Reading a minibinder interface with a DUF4926 protein

A tyrosine on a strand, with acidic glutamates for neighbors, marks the binding site on this target, a DUF4926 domain-containing protein from Cyanophyceae. Facing it is a helical minibinder of 92 residues.

The target sequence, which may be one domain of the protein, is: MNLITLHNSVALLEDIETCQFMTDSPIILPKGQVGTVVEIYKNGEAYEVEFSDQDGQAYALVTILAQKLICLHYEKPCLSTVS

The starting binder is: SNKRPPTPAELAERQRFKNRFKLRIARFMKGVKSPEIRQAVENFLDAVDADDFQGMKEAIDFVAREMGTALDRAVLAMLKRFLLVANFIMRN

Predicted structure:
């Protein structure tokens, strides 16, 4: 069972049209864009995802359904319980 | 059987979701010129506060008919995404 938790890295499974953070400038976040989970809604049905540049500055903040995200796993997975 | 009311935690979560959207849309609205689009967004926000899904949809339909700029289109996309997510978060 894959759980997305706070601060996990996630990638978009589709393009998302929005505006840059704190502006009225339209931007498209492309499929595959990576962001960080900063809020979890209704036990993981939706997430608030922050997209930051290389300087750590947030340029987009978007609410996204779980089914439009994939969790990126960089760390060695934990051993599952057998039985 | 009876439908359960939202828990305090669920209500707080819904309020954070609504507040985050309100902050975002307020920034976009600084650039929106059309009084009709501005009024439709206000109607949408009133519907959000009232958990009025039909009202949200009606406002979306109005913006879709009247939009003329790239910013209007971004606003429409945001309204649609909010309603889509709200169907998962704000329903019993």
């Amino acid at each position: 069972m894959n759980l997305i938790t706070l601060h996990n890295s996630v990638a978009l499974l589709e393009d998302i049209e929005t505006c840059q953070f704190m502006t009225d400038s339209p931007i498209i976040l492309p499929k595959g864009q990576v962001g960080t989970v900063v809020e979890i809604y209704k036990n993981g049905e939706a997430y608030e995802v922050e997209f930051s540049d290389q300087d750590g500055q947030a340029y987009a903040l978007v609410t996204i359904l779980a089914q439009k995200l994939i969790c990126l796993h960089y760390e060695k997975p934990c051993l599952s319980t057998v039985s | 059987s009876n439908k359960r009311p939202p828990t305090p935690a669920e209500l707080a979560e819904r309020q954070r979701f609504k507040n985050r959207f309100k902050l975002r849309i307020a920034r976009f609205m600084k650039g929106v010129k059309s009084p009709e689009i501005r009024q439709a967004v206000e109607n949408f926000l009133d519907a959000v506060d009232a958990d009025d899904f039909q009202g949200m949809k009606e406002a979306i339909d109005f913006v879709a008919r009247e939009m003329g700029t790239a910013l209007d289109r971004a606003v429409l996309a945001m309204l649609k995404r909010f309603l889509l997510v709200a169907n998962f978060i704000m329903r019993n």

That tyrosine is the target's Tyr41. The binder's first helix meets it along with target Glu39 and Glu48, while the fourth helix stretches from target Asp24 and Pro26 to Leu65 and Lys42. All structures and binding effects here come from computation, not from measurement. Each mutant is compared with its parent, the best design up to that point.

What does Phe17Gly do in the first helix? It is predicted to destabilize the complex. The parent's phenylalanine rests against target Tyr41 and Thr63, and glycine has no side chain to fill that space. The mutant cannot be placed reliably on the target, so lost packing and a looser helix are inferences. The parent stays.

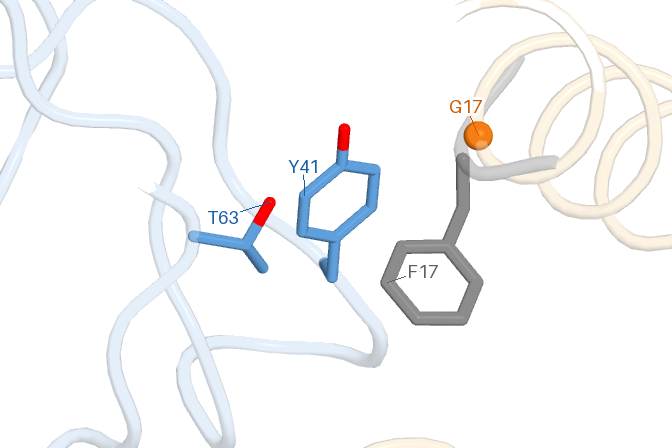
Phe17Gly is laid onto the parent's pose, with the old side chain in gray, the new residue in orange, and target Tyr41 and Thr63 in blue. Dashes in these pictures mark polar contacts in a single prediction; the text counts only contacts that most of the models share.

How does Glu13Leu fare, a turn earlier? The prediction is a less stable complex. The binder's Glu13 lies against target Tyr41 and hydrogen bonds to the backbone of target Lys42. The mutant's pose is uncertain, but a leucine side chain cannot make that bond, which may explain the loss. Glu13 is kept.

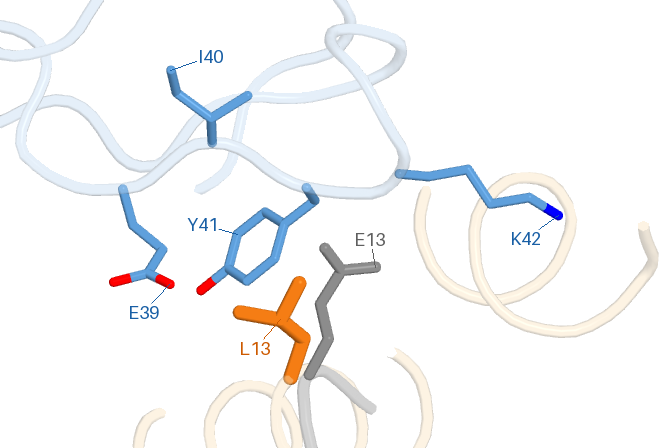
Glu13Leu is shown with target Glu39, Ile40, Tyr41 and Lys42.

And if the mutation is Phe17Val? This is also predicted to destabilize the complex, and it is set aside. No dependable pose shows what valine touches. It is hydrophobic but short, and it suits helices poorly. Together with the glycine result, this suggests that covering target Tyr41 and Thr63 takes something with the reach of the aromatic ring.

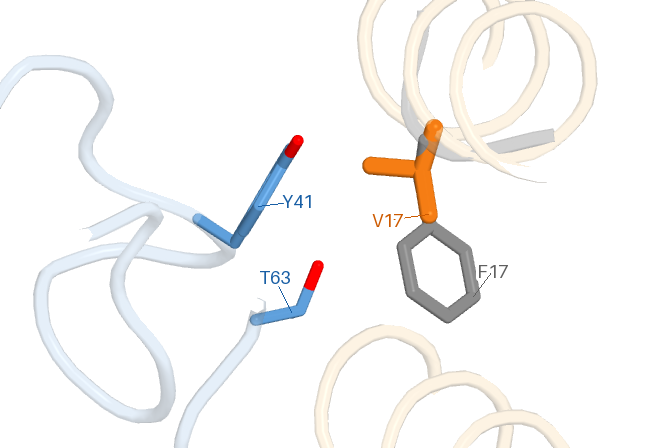
Phe17Val is laid onto the parent's pose beside target Tyr41 and Thr63.

What follows from Arg20Ile, further along the same helix? The modelled complex is destabilized. In the parent, Arg20 forms salt bridges with target Glu39 and Glu48 and a hydrogen bond to target Tyr41. Isoleucine offers neither charge nor a side-chain donor, a likely handicap on this acidic patch, although its own contacts are unresolved. The arginine remains.

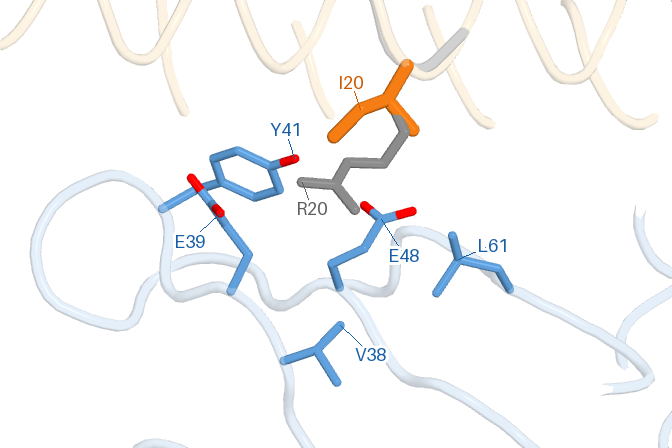
Arg20Ile is laid onto the parent's pose among target Glu39, Tyr41, Glu48 and Leu61.

What about Arg27Met/Leu84Pro, which alters both contacting helices? The pair is predicted to destabilize the complex, and neither mutation is kept. The parent's Arg27 touches target Met22, and its Leu84 touches target Leu65. Proline probably disrupts the fourth helix, since it lacks the backbone hydrogen that helical bonding needs. With simultaneous mutations and no reliable pose, however, the blame cannot be assigned.

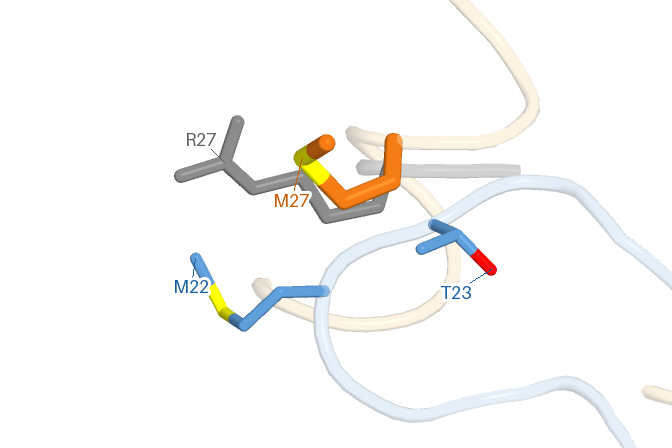
Arg27Met appears with target Met22 and Thr23.

How does the complex respond to Phe88Val, late in the fourth helix? It is predicted to be strongly stabilized, and this mutant becomes the parent. Valine preserves the backbone hydrogen bond to target Lys42 and the packing against target Leu65, and adds contact with target Glu45. Elsewhere, the binder's Phe28 gains target Gln20, Phe21 and Asp24, while its Arg20 loses the hydrogen bond to target Tyr41. The smaller side chain may let the whole binder settle differently.

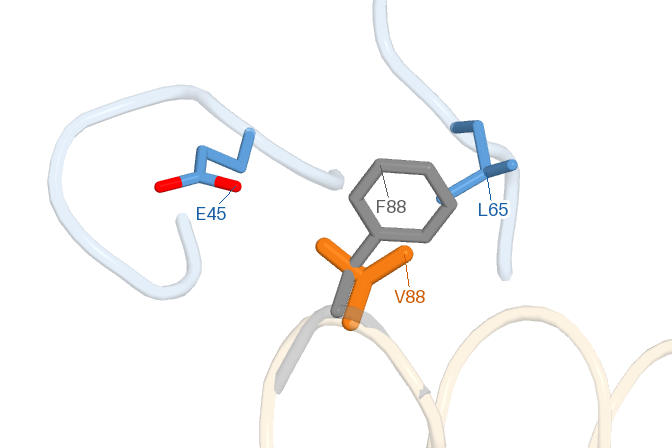
Phe88Val is shown beside target Glu45 and Leu65.

What happens with Ala74Met, earlier in that helix? A large destabilization is predicted, so alanine stays. The binder's Ala74 sits against target Pro26, and a contact made by a mere methyl group implies a close approach. Methionine may be too long for the gap, though there is no trustworthy pose to confirm crowding.

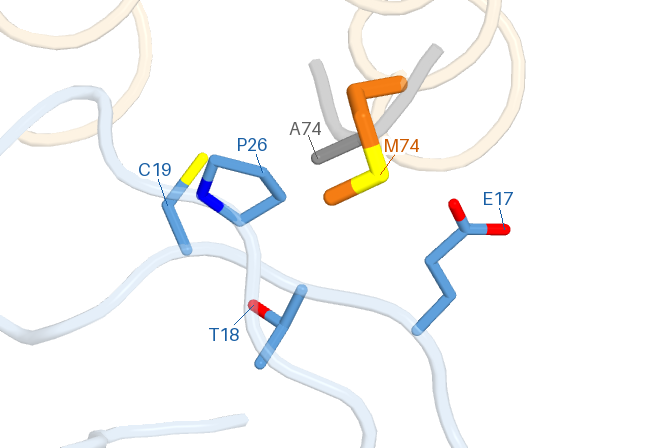
Ala74Met is shown with target Glu17, Thr18, Cys19 and Pro26.

Where does Phe28Tyr/Arg73Glu lead? It is predicted to destabilize the complex, and the parent stands. On the first helix, Tyr28 retains phenylalanine's packing against target Cys19, Gln20 and Asp24, gives up that against Phe21, and hydrogen bonds to the target backbone at Cys19, Gln20 and Phe21. On the fourth, Arg73 has a salt bridge with target Glu17 in the parent, whereas Glu73 puts like charges together. Repulsion plausibly outweighs the new bonds, but neither mutation is tested alone.

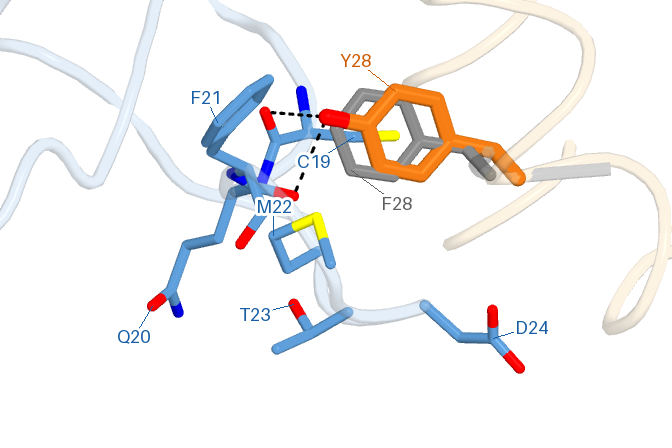
Phe28Tyr appears alongside the target stretch from Cys19 to Asp24.

What comes of Arg27Ile/Phe28Gln, at adjacent positions in the first helix? Together they are predicted to stabilize the complex, and both pass into the new parent. Before the change, Arg27 leans on target Phe21, bonds to its backbone and forms a salt bridge with target Asp24. Isoleucine instead nestles against Met22 and Thr23 in the target's loop. Gln28 keeps only target Cys19 from the ring's contacts, but adds a hydrogen bond to the backbone of target Thr23.

The effects spread: binder Arg20 gains bonds to target Tyr41 and Glu48, binder Leu71 gains contact with target Asp24, and binder Met78 leaves target Cys19. A hydrophobic residue beside a neutral polar one may suit this loop, but the credit belongs to the pair.

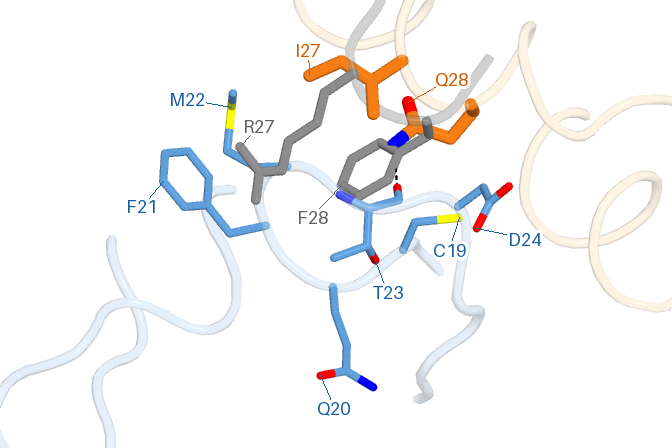
Arg27Ile/Phe28Gln is shown with target Cys19, Phe21, Met22, Thr23 and Asp24.

How does Phe17Arg/Arg24Asp compare? The computed complex is greatly destabilized, and both mutations are dropped. The parent's Arg24, on the first helix, pairs with target Glu48, lies against target Leu61 and bonds to its backbone. Aspartate would bring negative charge toward that glutamate, while Arg17 removes the ring from target Tyr41 and Thr63. Either could be costly, and the uncertain pose cannot separate them.

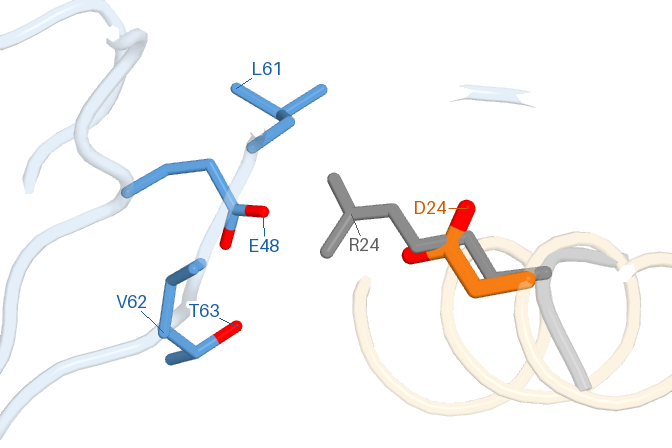
Arg24Asp is laid onto the parent's pose near target Glu48, Leu61, Val62 and Thr63.

What is the effect of Arg16Pro? It is predicted to destabilize the complex severely. The binder's Arg16 forms a salt bridge with target Glu39. Proline removes the charge and may also kink the first helix, which carries much of the interface. No reliable structure tells these explanations apart, and Arg16 is retained.

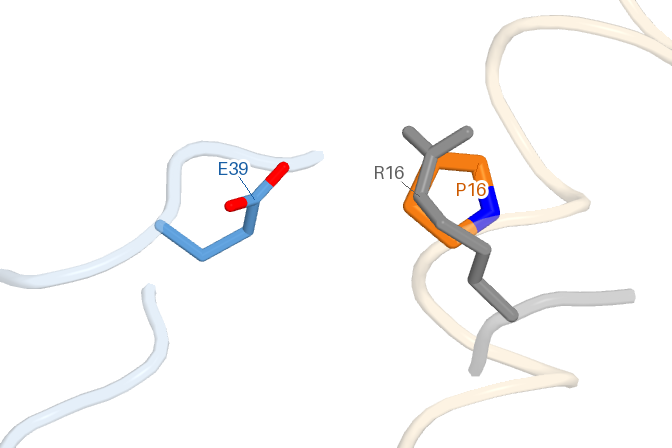
Arg16Pro is shown with target Glu39.

What about Ala74Ile/Val88Gly, both in the fourth helix? The prediction is a far less stable complex, leaving the parent unchanged. Isoleucine adds bulk where alanine meets target Pro26, and glycine removes the side chain that touches target Glu45 and Leu65. Crowding at one end and a gap at the other are reasonable guesses, since the mutant's placement is unresolved.

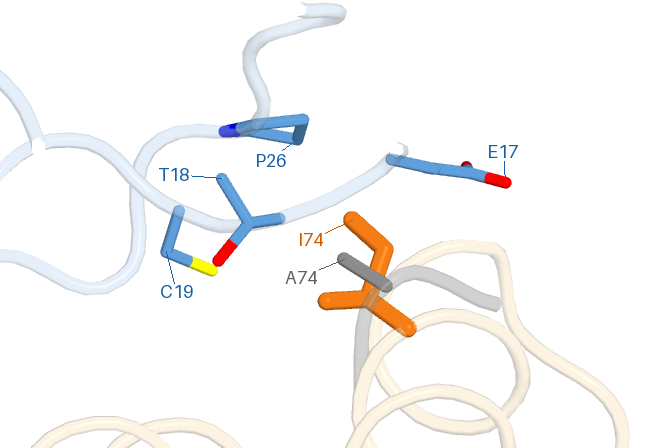
Ala74Ile appears with target Glu17, Thr18, Cys19 and Pro26.

How does Arg24Lys turn out? It is predicted to destabilize the complex strongly, so arginine stays. Lysine keeps the salt bridge with target Glu48, as well as the packing and backbone hydrogen bond at target Leu61. The only contact lost is between binder Met78 and target Thr18, so the contacts do not explain so large an effect. Arginine's broad, flat charged group may simply fit better.

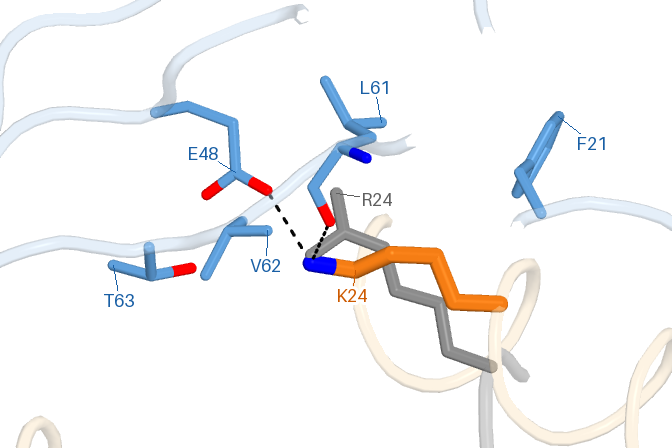
Arg24Lys is shown among target Phe21, Glu48, Leu61, Val62 and Thr63.

What does Ala70Met/Leu71Glu do in the fourth helix? The modelled complex loses much of its stability, and the pair is discarded. The parent's Ala70 only grazes target Glu17 and Pro26, while its Leu71 rests on target Asp24. Glutamate could repel that aspartate, and methionine might crowd its neighbors, but no dependable pose supports either idea.

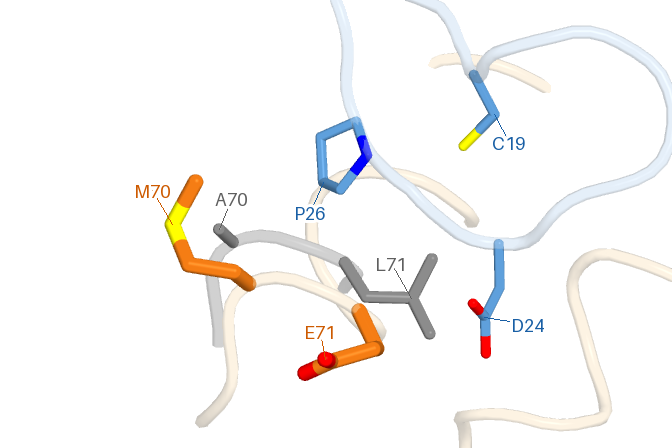
Ala70Met/Leu71Glu is shown near target Cys19, Asp24 and Pro26.

And Ala74Tyr/Ala77Arg, in the same helix? Marked destabilization is predicted, and both alanines stay. In the parent they touch target Pro26 and Glu17, respectively. Arginine might in principle pair with that glutamate, but the mutant finds no convincing pose. Every enlargement tried at binder position 74 accompanies a large loss, which suggests tight space, although only methionine is tested alone.

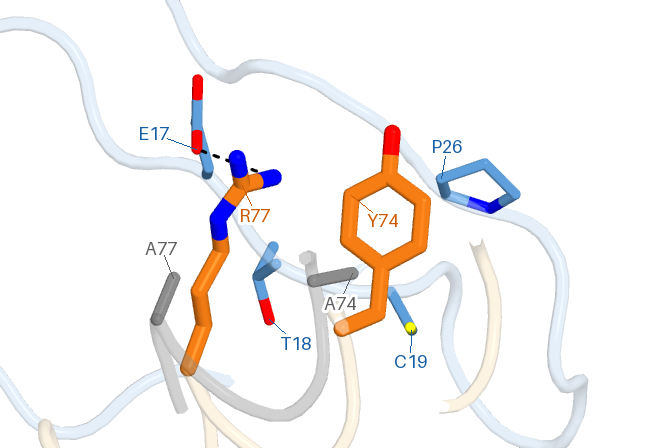
Ala74Tyr/Ala77Arg appears with target Glu17, Thr18, Cys19 and Pro26.

What happens when Ile27Arg restores the starting residue? The complex is predicted to be greatly destabilized, and Ile27 is kept. Arginine's new contacts cannot be read with confidence, but losing isoleucine's fit against target Met22 and Thr23 is a likely cause. This mutant isolates binder position 27: with Gln28 next door, isoleucine is clearly preferred, even though arginine is accommodated beside Phe28.

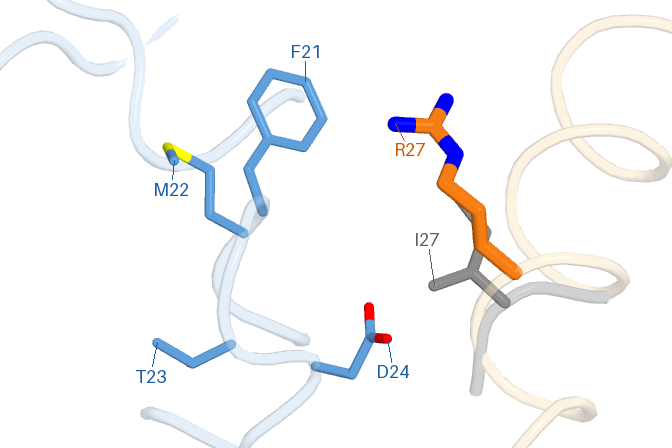
Ile27Arg is shown beside target Phe21, Met22, Thr23 and Asp24.

How does Arg81Asn fare, midway along the fourth helix? It is predicted to stabilize the complex and is carried forward. The parent's arginine lies against target Ile16 and Val62 and hydrogen bonds to target Thr18 and the backbone of Glu17. Asparagine trades these for a hydrogen bond to the backbone of target Thr63, and binder Met78 regains target Cys19. The shorter side chain may let the helix seat more comfortably, so a longer list of contacts need not mean a better fit.

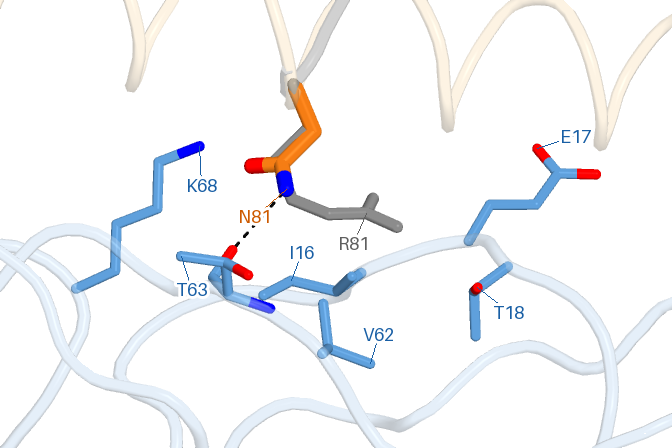
Arg81Asn is shown with target Ile16, Glu17, Thr18, Val62 and Thr63.

The best design overall carries Arg27Ile/Phe28Gln/Arg81Asn/Phe88Val. Its interface is modelled with confidence, and its complex is predicted to be far more stable than the starting one.

Its sequence is: SNKRPPTPAELAERQRFKNRFKLRIAIQMKGVKSPEIRQAVENFLDAVDADDFQGMKEAIDFVAREMGTALDRAVLAMLKNFLLVANVIMRN

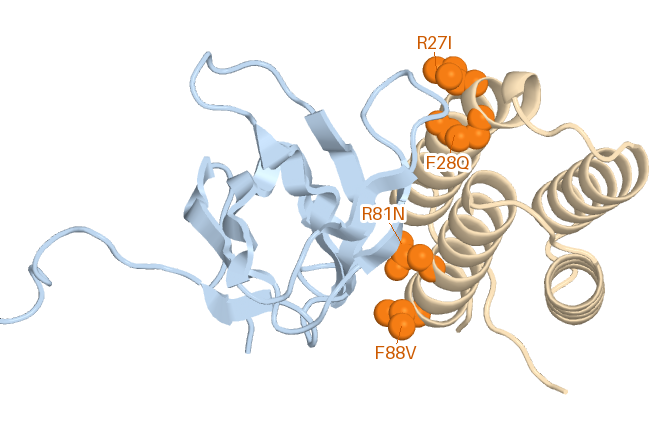
The whole final complex shows the target in pale blue and the binder in pale orange, with side chains that differ from the start as orange spheres.

What, then, does this target want? Along the binder's first helix, the predictions favor Glu13 and an aromatic Phe17 against target Tyr41, with arginines at 16, 20 and 24 facing target Glu39 and Glu48. At 24, even lysine is a poor substitute. Opposite the target's loop at Met22 and Thr23, they favor hydrophobic Ile27 together with Gln28, whose amide can bond to exposed backbone.

Along the fourth helix, the predictions lean toward compact side chains: alanine at 74 against target Pro26, asparagine at 81 by the backbone of target Thr63, and valine at 88 against target Glu45 and Leu65. The binder's Leu71, Arg73, Ala77 and Leu84 also make contact, though the evidence for keeping them comes only from paired mutations. The predictions argue against bulk at binder position 74, acidic residues facing the target's acids, and proline or glycine at contact positions in either helix.